Client: The target is riboflavin kinase: MRHLPYFCRGEVVRGFGRGSKQLGIPTANFPEQVVDNLPADISTGIYYGWASVGSGDVHKMVVSIGWNPYYKNTKKSMETHIIHTFKEDFYGETLNVAIAGYLRPEKNFDSLESLISAIQGDIEEAKKRLDLPEHLKLKEDNFFQVSKSNIMNGH

The starting nanobody is: EVKLVESGGGLVQPGGSLRLSCAASGFGQPFVGMGWYRQTPGKQRDLVADIVSEEYIDYGDSVKGRFTISRDNTKNTVYLQMNSLKPEDTAVYYCAAEEIFRSLVEYWGQGTQVTVSS

A model of the two together, with the target as the first chain:
């Protein structure tokens, strides 16, 4: 992908994702304007990469990029699942994301069981790919270091 | 286009029963959460029942023990069995659904009227 790695940062906004939270795959959402900045040629699909919240540690993540039906599919959606269990919700905190690679296109599922199985497989594949040396280097990228420094200095 | 269609509403005497159904179509993925909300004029929609799976069901306090939610994942259909109905259960009942990875979008049906009156 010409635009990967792709970096974005923004305030976590609240959504309706009650069901995904109960399934153990809660998602963090960016404000609309952050999603609007996605390059037009980043296709829809499931991606993997790194994320941090505020000044916190950098974790593995998966992100779903799709079309937003509220805007009649003229704008993209972006739903980030950080592969880490947080003790509390972090709405209003800064979300820092680096998209490292592409996993697969969006897929239709005929059951909730097959959907859950596919997402669990995506998480496991993302974990494996993010242990590759080229992707581990992204975890240490200055993007995440500047974020930590800015939070320490700018409070 | 995602579409939710409720059925089964109507007029029933106190102590009676009704079964609501909501059929969903036009989606690319199974809904992760489906549920029922109700609204009386001038008030906000209140949770009646919500289901992700048999292990993750939530009920409004006023309906616990009287209403039962279930879903048929093969048909993307959710049901609400309403027993021991009271006049206070009179409302428009709305089906709602959540699609995975579209957490900023909430799908609603058109509503079905339930009236509990002697």
């Amino acid at each position: 992908m010409r635009h990967l790695p792709y970096f974005c940062r923004g305030e976590v906004v609240r959504g309706f994702g009650r069901g995904s939270k109960q399934l153990g795959i809660p998602t963090a959402n960016f404000p609309e304007q952050v999603v609007d900045n996605l390059p037009a040629d980043i296709s829809t699909g499931i991606y993997y990469g790194w994320a941090s919240v505020g000044s916190g540690d950098v974790h593995k993540m998966v992100v779903s990029i799709g079309w937003n039906p509220y805007y009649k599919n003229t704008k993209k959606s972006m739903e980030t699942h950080i592969i880490h269990t947080f003790k509390e919700d972090f709405y209003g905190e800064t979300l820092n994301v680096a998209i490292a690679g592409y996993l697969r296109p969006e897929k239709n599922f005929d059951s909730l069981e097959s959907l859950i199985s596919a997402i669990q497989g995506d998480i496991e594949e993302a974990k494996k790919r993010l242990d590759l040396p080229e992707h581990l280097k992204l975890k240490e990228d200055n993007f995440f270091q500047v974020s930590k420094s800015n939070i320490m200095n700018g409070h | 286009e995602v579409k939710l269609v409720e059925s089964g509403g109507g007029l029933v005497q106190p102590g009676g029963s009704l079964r609501l159904s909501c059929a969903a179509s036009g989606f690319g993925q199974p809904f992760v959460g489906m549920g029922w909300y109700r609204q009386t004029p001038g008030k906000q929609r209140d949770l009646v029942a919500d289901i992700v799976s048999e292990e993750y069901i939530d009920y409004g306090d006023s309906v616990k023990g009287r209403f039962t939610i279930s879903r048929d994942n093969t048909k993307n259909t959710v049901y609400l069995q309403m027993n021991s109905l009271k006049p206070e259960d009179t409302a428009v009942y709305y089906c709602a659904a959540e699609e995975i990875f579209r957490s900023l979008v909430e799908y609603w049906g058109q509503g079905t009227q339930v009236t509990v009156s002697s």

Consultant: Every structure and binding outcome here is computed rather than measured.

Client: What does tryptophan in place of the binder's Ile100 do to binding?

Consultant: It weakens predicted binding. In CDR3, Ile100 sits against target Ser20, Leu115 and Ile119. The variant has no reliable pose, so crowding by the larger ring is only an inference.

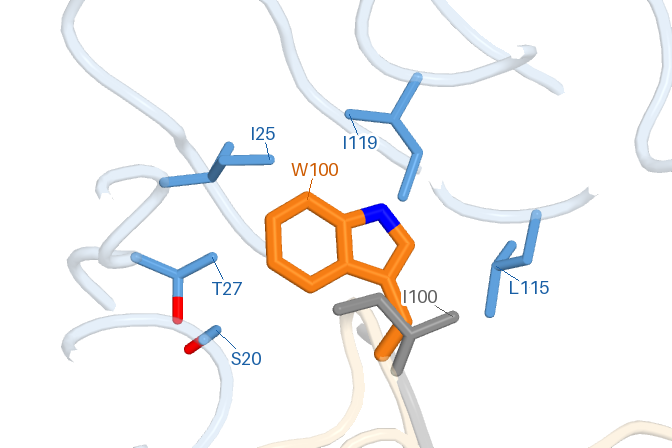
Tryptophan in place of Ile100 near target Ser20, Leu115 and Ile119, with the old side chain gray, the new one orange and target residues blue. These views use one predicted model apiece and draw its polar contacts as dashes; the description keeps to bonds found in a majority of the models.

Client: Do phenylalanine in place of Arg102, leucine in place of Val105 and lysine in place of Tyr107 weaken or strengthen binding?

Consultant: They weaken it in the prediction. Arg102 hydrogen-bonds to the target's Trp67 backbone and forms a salt bridge with target Glu106, while Val105 touches target Pro69 and Tyr70, and Tyr107 grazes Pro69. No dependable pose emerges. Phenylalanine cannot make arginine's polar bonds, but any of these CDR3 substitutions could be responsible.

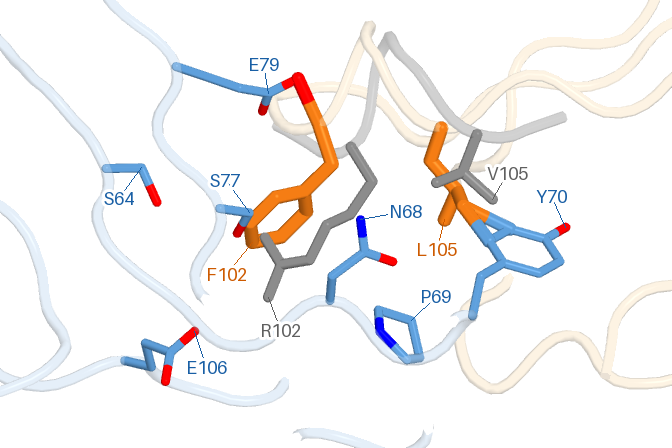
Phenylalanine in place of Arg102 and leucine in place of Val105, near target Pro69, Tyr70 and Glu106.

Client: Would tryptophan in place of Phe101 likely compromise the binder's hold?

Consultant: Unlikely; the hold is predicted to tighten. This CDR3 ring keeps target Thr27 and Ser64 and trades Glu79 and Ile119 for Ile46 and His81, perhaps filling the pocket better. Binder Glu98 also gains hydrogen bonds to target Ser20. This variant becomes the parent sequence.

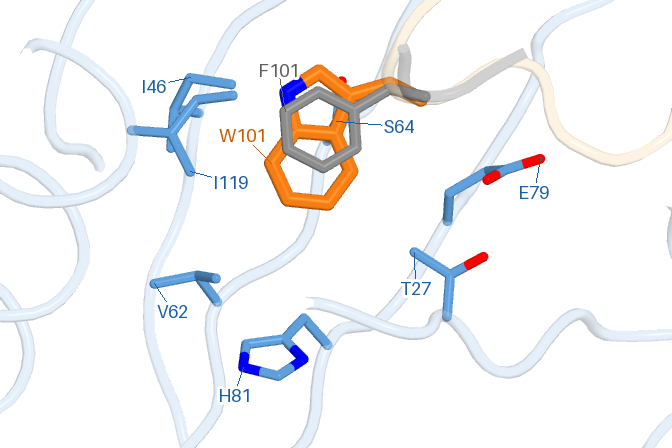
Tryptophan in place of Phe101, among target Thr27, Ile46, Ser64 and His81.

Client: Tell me whether the variant with aspartate in place of Gly28 and glutamate in place of Tyr56 gains or loses affinity.

Consultant: It loses predicted affinity. CDR1 position 28 skims target Asn108 and Phe109 either way, but CDR2 position 56 gives up most of its contact with target Gln22. Binder Arg102 and Ser103 also lose hydrogen bonds to the target's backbone. Neither substitution can be blamed alone.

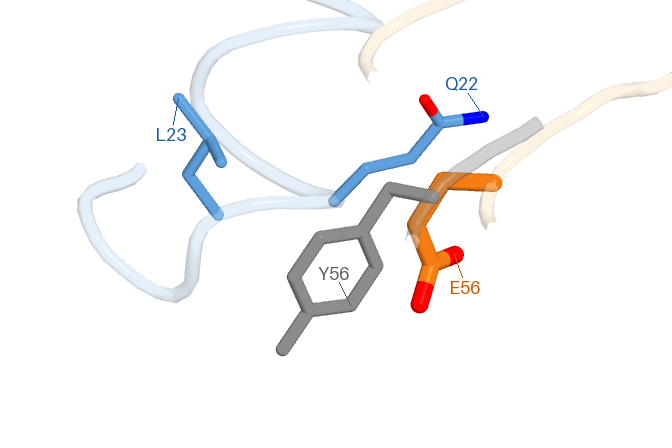
Glutamate in place of Tyr56, beside target Gln22 and Leu23.

Client: Does the variant with arginine in place of Ser103 and isoleucine in place of binder Glu106 outperform the parent sequence?

Consultant: No, it is predicted to underperform badly. In CDR3, Ser103 hydrogen-bonds to target Phe16, Thr27, Asn29 and Glu79, and binder Glu106 rests on Phe16. The variant cannot be placed with confidence. Arginine may be too large for serine's polar niche, though isoleucine may hurt too.

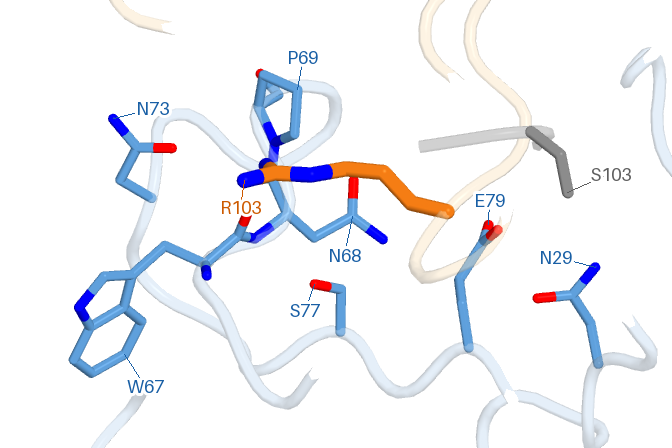
Arginine in place of Ser103, laid onto the earlier design's pose near target Asn29, Ser77 and Glu79.

Client: What do glutamine in place of Pro30 and asparagine in place of Tyr107 do to binding?

Consultant: They greatly weaken computed binding. Pro30 in CDR1 lies against target Phe109, Ser111 and Leu112, whereas Tyr107 only brushes target Pro69. Losing proline's rigid, nonpolar ring is a plausible cause, but there is no trustworthy pose and the two effects are not separated.

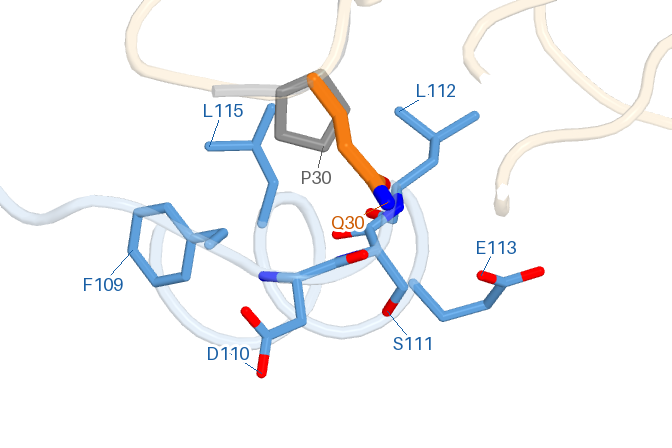
Glutamine in place of Pro30, laid onto the earlier design's pose near target Phe109, Ser111 and Leu112.

Client: Do glycine in place of Ser103 and aspartate in place of binder Glu106 weaken or strengthen binding?

Consultant: They are expected to weaken it. Of serine's network, glycine keeps only a backbone hydrogen bond to target Glu79. The shorter aspartate leaves target Phe16 and bonds through its backbone to target Tyr70, and binder Arg102 loses its salt bridge. These losses probably outweigh new packing elsewhere.

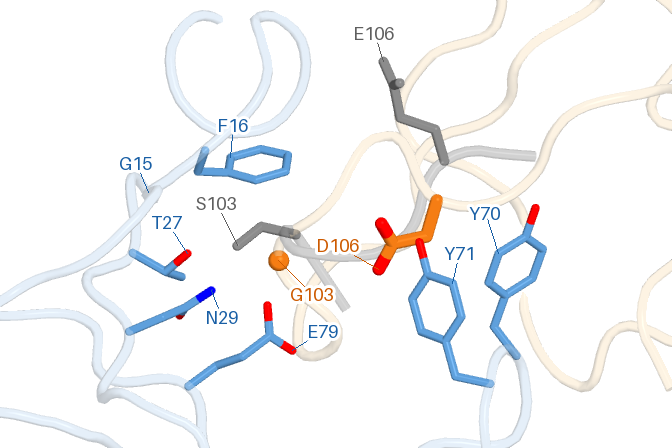
Glycine in place of Ser103 and aspartate in place of binder Glu106, near target Phe16, Tyr70 and Glu79.

Client: Would tyrosine in place of Phe31, glutamate in place of Asp58 and histidine in place of Leu104 likely compromise the hold?

Consultant: Yes, severely, by prediction. Position 31 still hardly reaches target Leu112, and position 58 keeps its salt bridge with target Arg18. In CDR3, histidine exchanges leucine's packing against target Val13 and Asn29 for a hydrogen bond to Glu79, while binder Glu98 loses its bonds to target Ser20. A disturbed loop may explain this, though no substitution is isolated.

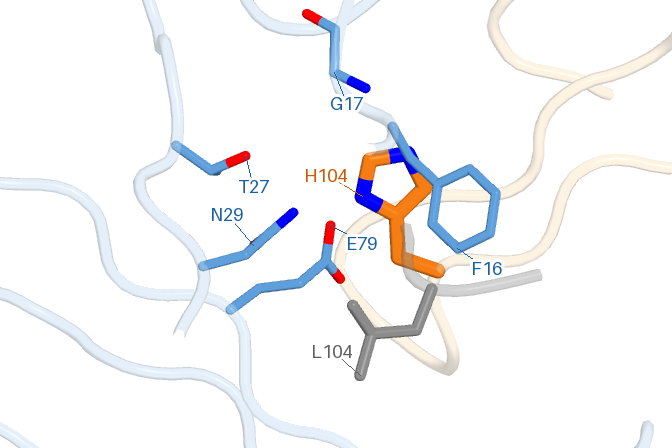
Histidine in place of Leu104 near target Asn29 and Glu79, with the old binder laid onto the new pose.

Client: Tell me whether the variant with serine in place of Arg102 gains or loses affinity.

Consultant: It loses computed affinity. Arginine reaches target Trp67, Pro69 and Glu106, while serine merely grazes target Glu79. That suggests length and positive charge matter here.

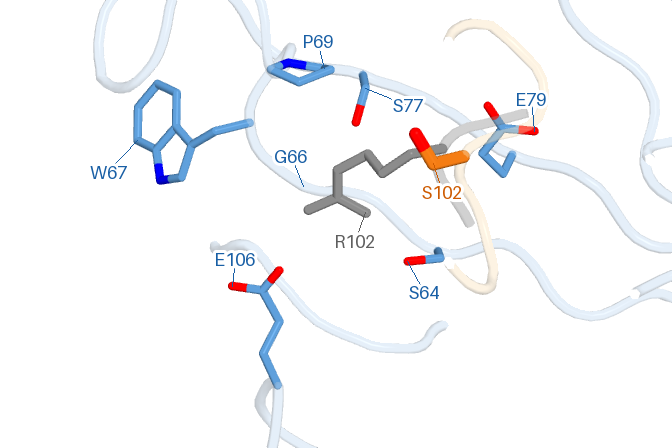
Serine in place of Arg102, near target Trp67, Pro69, Glu79 and Glu106.

Client: Does serine in place of Arg102, together with lysine in place of binder Glu106, outperform the parent sequence?

Consultant: No, its modelled binding falls far short. No convincing pose remains. Since serine alone costs less, lysine appears to add harm, perhaps by reversing the charge of the residue lying on target Phe16.

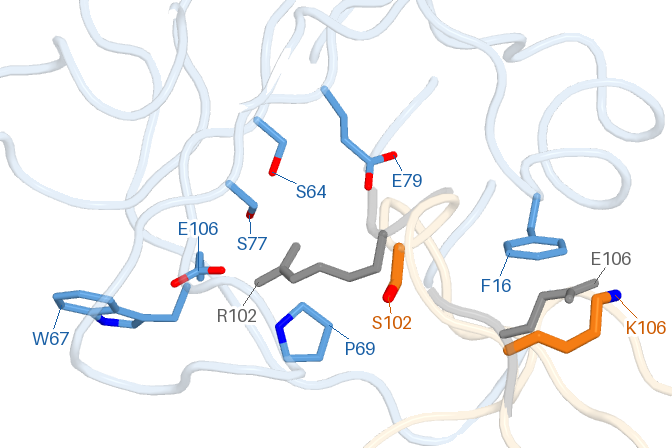
Serine in place of Arg102 and lysine in place of binder Glu106, near target Phe16, Trp67 and Glu106.

Client: What does glutamine in place of Asp58 do to binding?

Consultant: Nothing notable; predicted binding holds about steady. This CDR2 position loses its salt bridge with target Arg18, so that bridge seems dispensable. The parent sequence stays as it is.

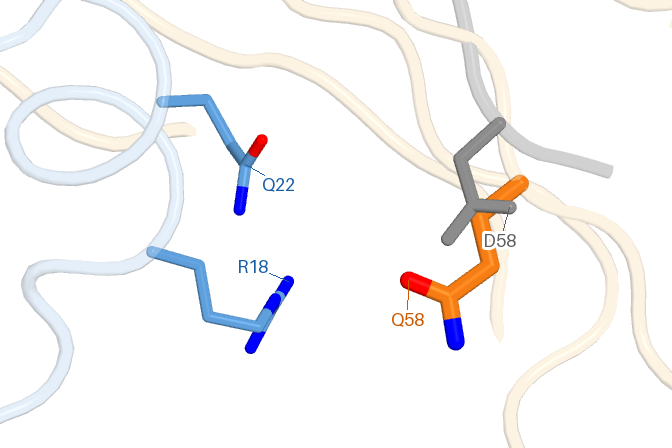
Glutamine in place of Asp58, near target Arg18 and Gln22.

Client: Does threonine in place of binder Glu106 weaken or strengthen binding?

Consultant: It sharply weakens predicted binding. Glutamate lies along target Phe16, and a short, branched side chain may fail to reach that ring. With no reliable pose for the variant, this remains a guess.

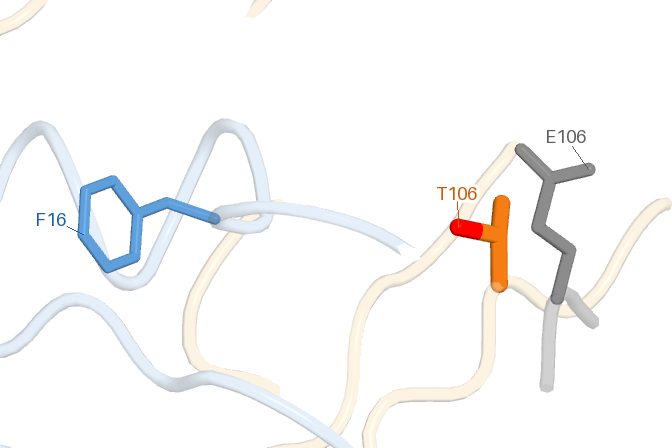
Threonine in place of binder Glu106, beside target Phe16.

Client: Would asparagine in place of Ser103 likely compromise the hold?

Consultant: Yes, the modelled hold loosens. Asparagine keeps most of serine's bonds and adds contact with target Gly17, but loses the side-chain hydrogen bond to target Glu79. The small hydroxyl seems a better fit.

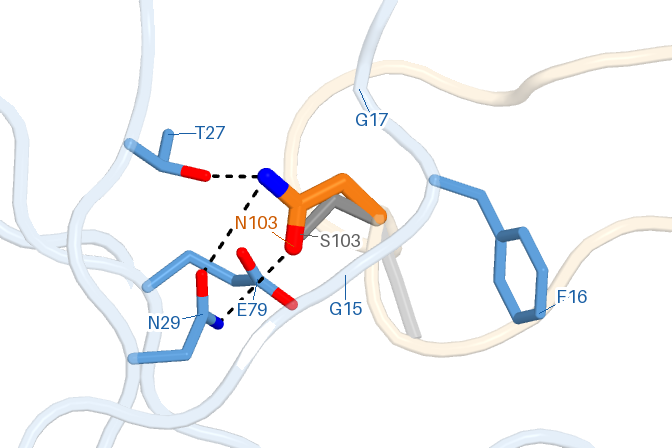
Asparagine in place of Ser103, among target Gly17, Thr27, Asn29 and Glu79.

Client: Tell me whether the variant with leucine in place of Gly33, isoleucine in place of Val52 and leucine in place of Glu99 gains or loses affinity.

Consultant: It gains predicted affinity. Leu33 in CDR1 meets target Arg18 and Gly19, where glycine has no stable contact. Ile52 keeps valine's contacts with target Gly19, Gln22 and Leu23, and position 99 has no steady partner either way. Added packing on this helix may help, but credit belongs to the set. All three enter the parent sequence.

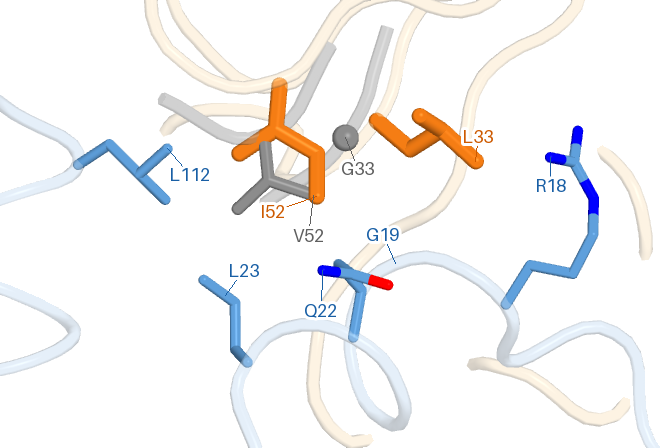
Isoleucine in place of Val52 and leucine in place of Gly33, near target Arg18, Gly19, Gln22 and Leu23.

Client: Does the variant with glutamine in place of Asp58 and methionine in place of binder Glu106 outperform the parent sequence?

Consultant: Yes, it is predicted to outperform it. Methionine keeps the contact with target Phe16, and binder Ser103 and Leu104 gain backbone hydrogen bonds to target Gly17 and Phe16, respectively. Asp58 has no steady contact in this parent sequence, and glutamine only brushes target Arg18. Because glutamine alone is neutral in the earlier background, methionine's flexible, nonpolar chain is the likelier contributor. Both are carried forward.

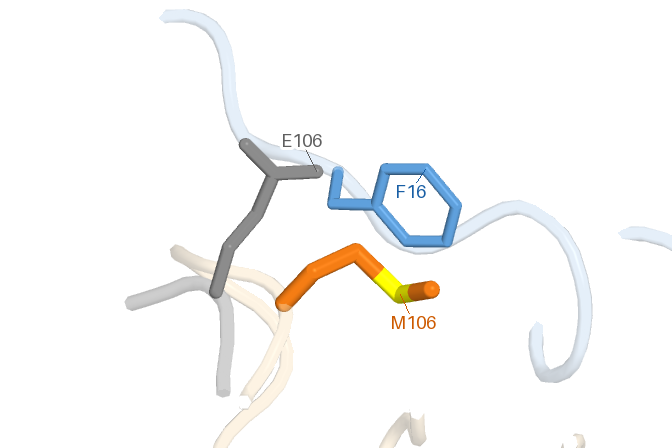
Methionine in place of binder Glu106, beside target Phe16.

Client: What do leucine in place of Phe27, tyrosine in place of Ile52 and serine in place of Ile100 do to binding?

Consultant: They weaken modelled binding greatly. Phe27 only skims target Pro69, but Ile52 sits against target Gly19 and Gln22, and Ile100 against target Ile25, Leu115 and Ile119. The variant's pose is uncertain. Tyrosine may crowd the helix, or serine may forfeit nonpolar packing.

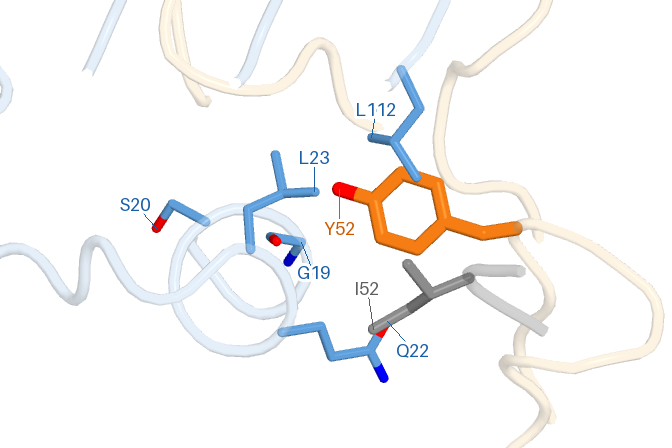
Tyrosine in place of Ile52, near target Gly19, Gln22 and Leu23.

Client: Which design is best overall?

Consultant: The one carrying Leu33, Ile52, Gln58, Leu99, Trp101 and Met106. It is predicted to bind far better than the start, with moderate confidence in its interface.

Its sequence is: EVKLVESGGGLVQPGGSLRLSCAASGFGQPFVLMGWYRQTPGKQRDLVADIISEEYIQYGDSVKGRFTISRDNTKNTVYLQMNSLKPEDTAVYYCAAELIWRSLVMYWGQGTQVTVSS

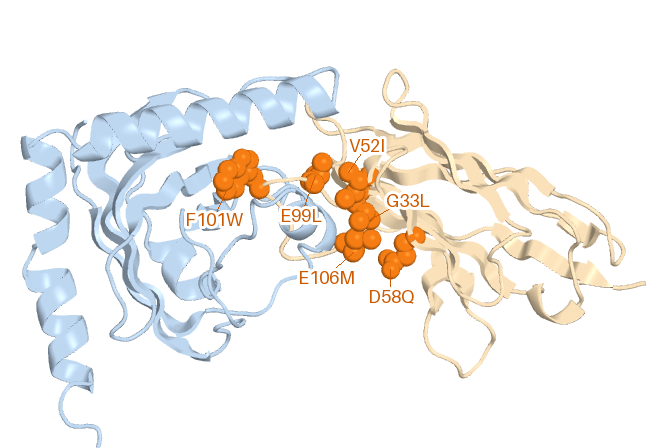
The whole final complex, with the target pale blue, the binder pale orange and side chains that differ from the start as orange spheres.

Client: What does this target want from a binder?

Consultant: The predictions favor an interface led by CDR3. Binder Glu98 hydrogen-bonds to the target backbone from Arg18 to Ser20, Ile100 supplies a medium nonpolar side chain for target Leu115 and Ile119, and Trp101 puts a large ring beside target Ser64 and His81. Position 102 favors a long, positive arginine that reaches target Glu106, position 103 a small serine bonded to target Glu79, and binder position 106 an unbranched methionine on target Phe16.

Around that core, they favor keeping binder Pro30 against target Phe109, aliphatic residues at 33 and 52 beside target Gly19, Tyr56 on target Gln22, and Tyr37 and Asp50 bonded to target Arg18. Position 58 seems not to need its charge.

They disfavor tryptophan at 100, shortening Arg102, replacing Ser103, and threonine or lysine at binder position 106. The warnings against changing Pro30, Tyr56 or Leu104 are less certain, because they rest on combined substitutions.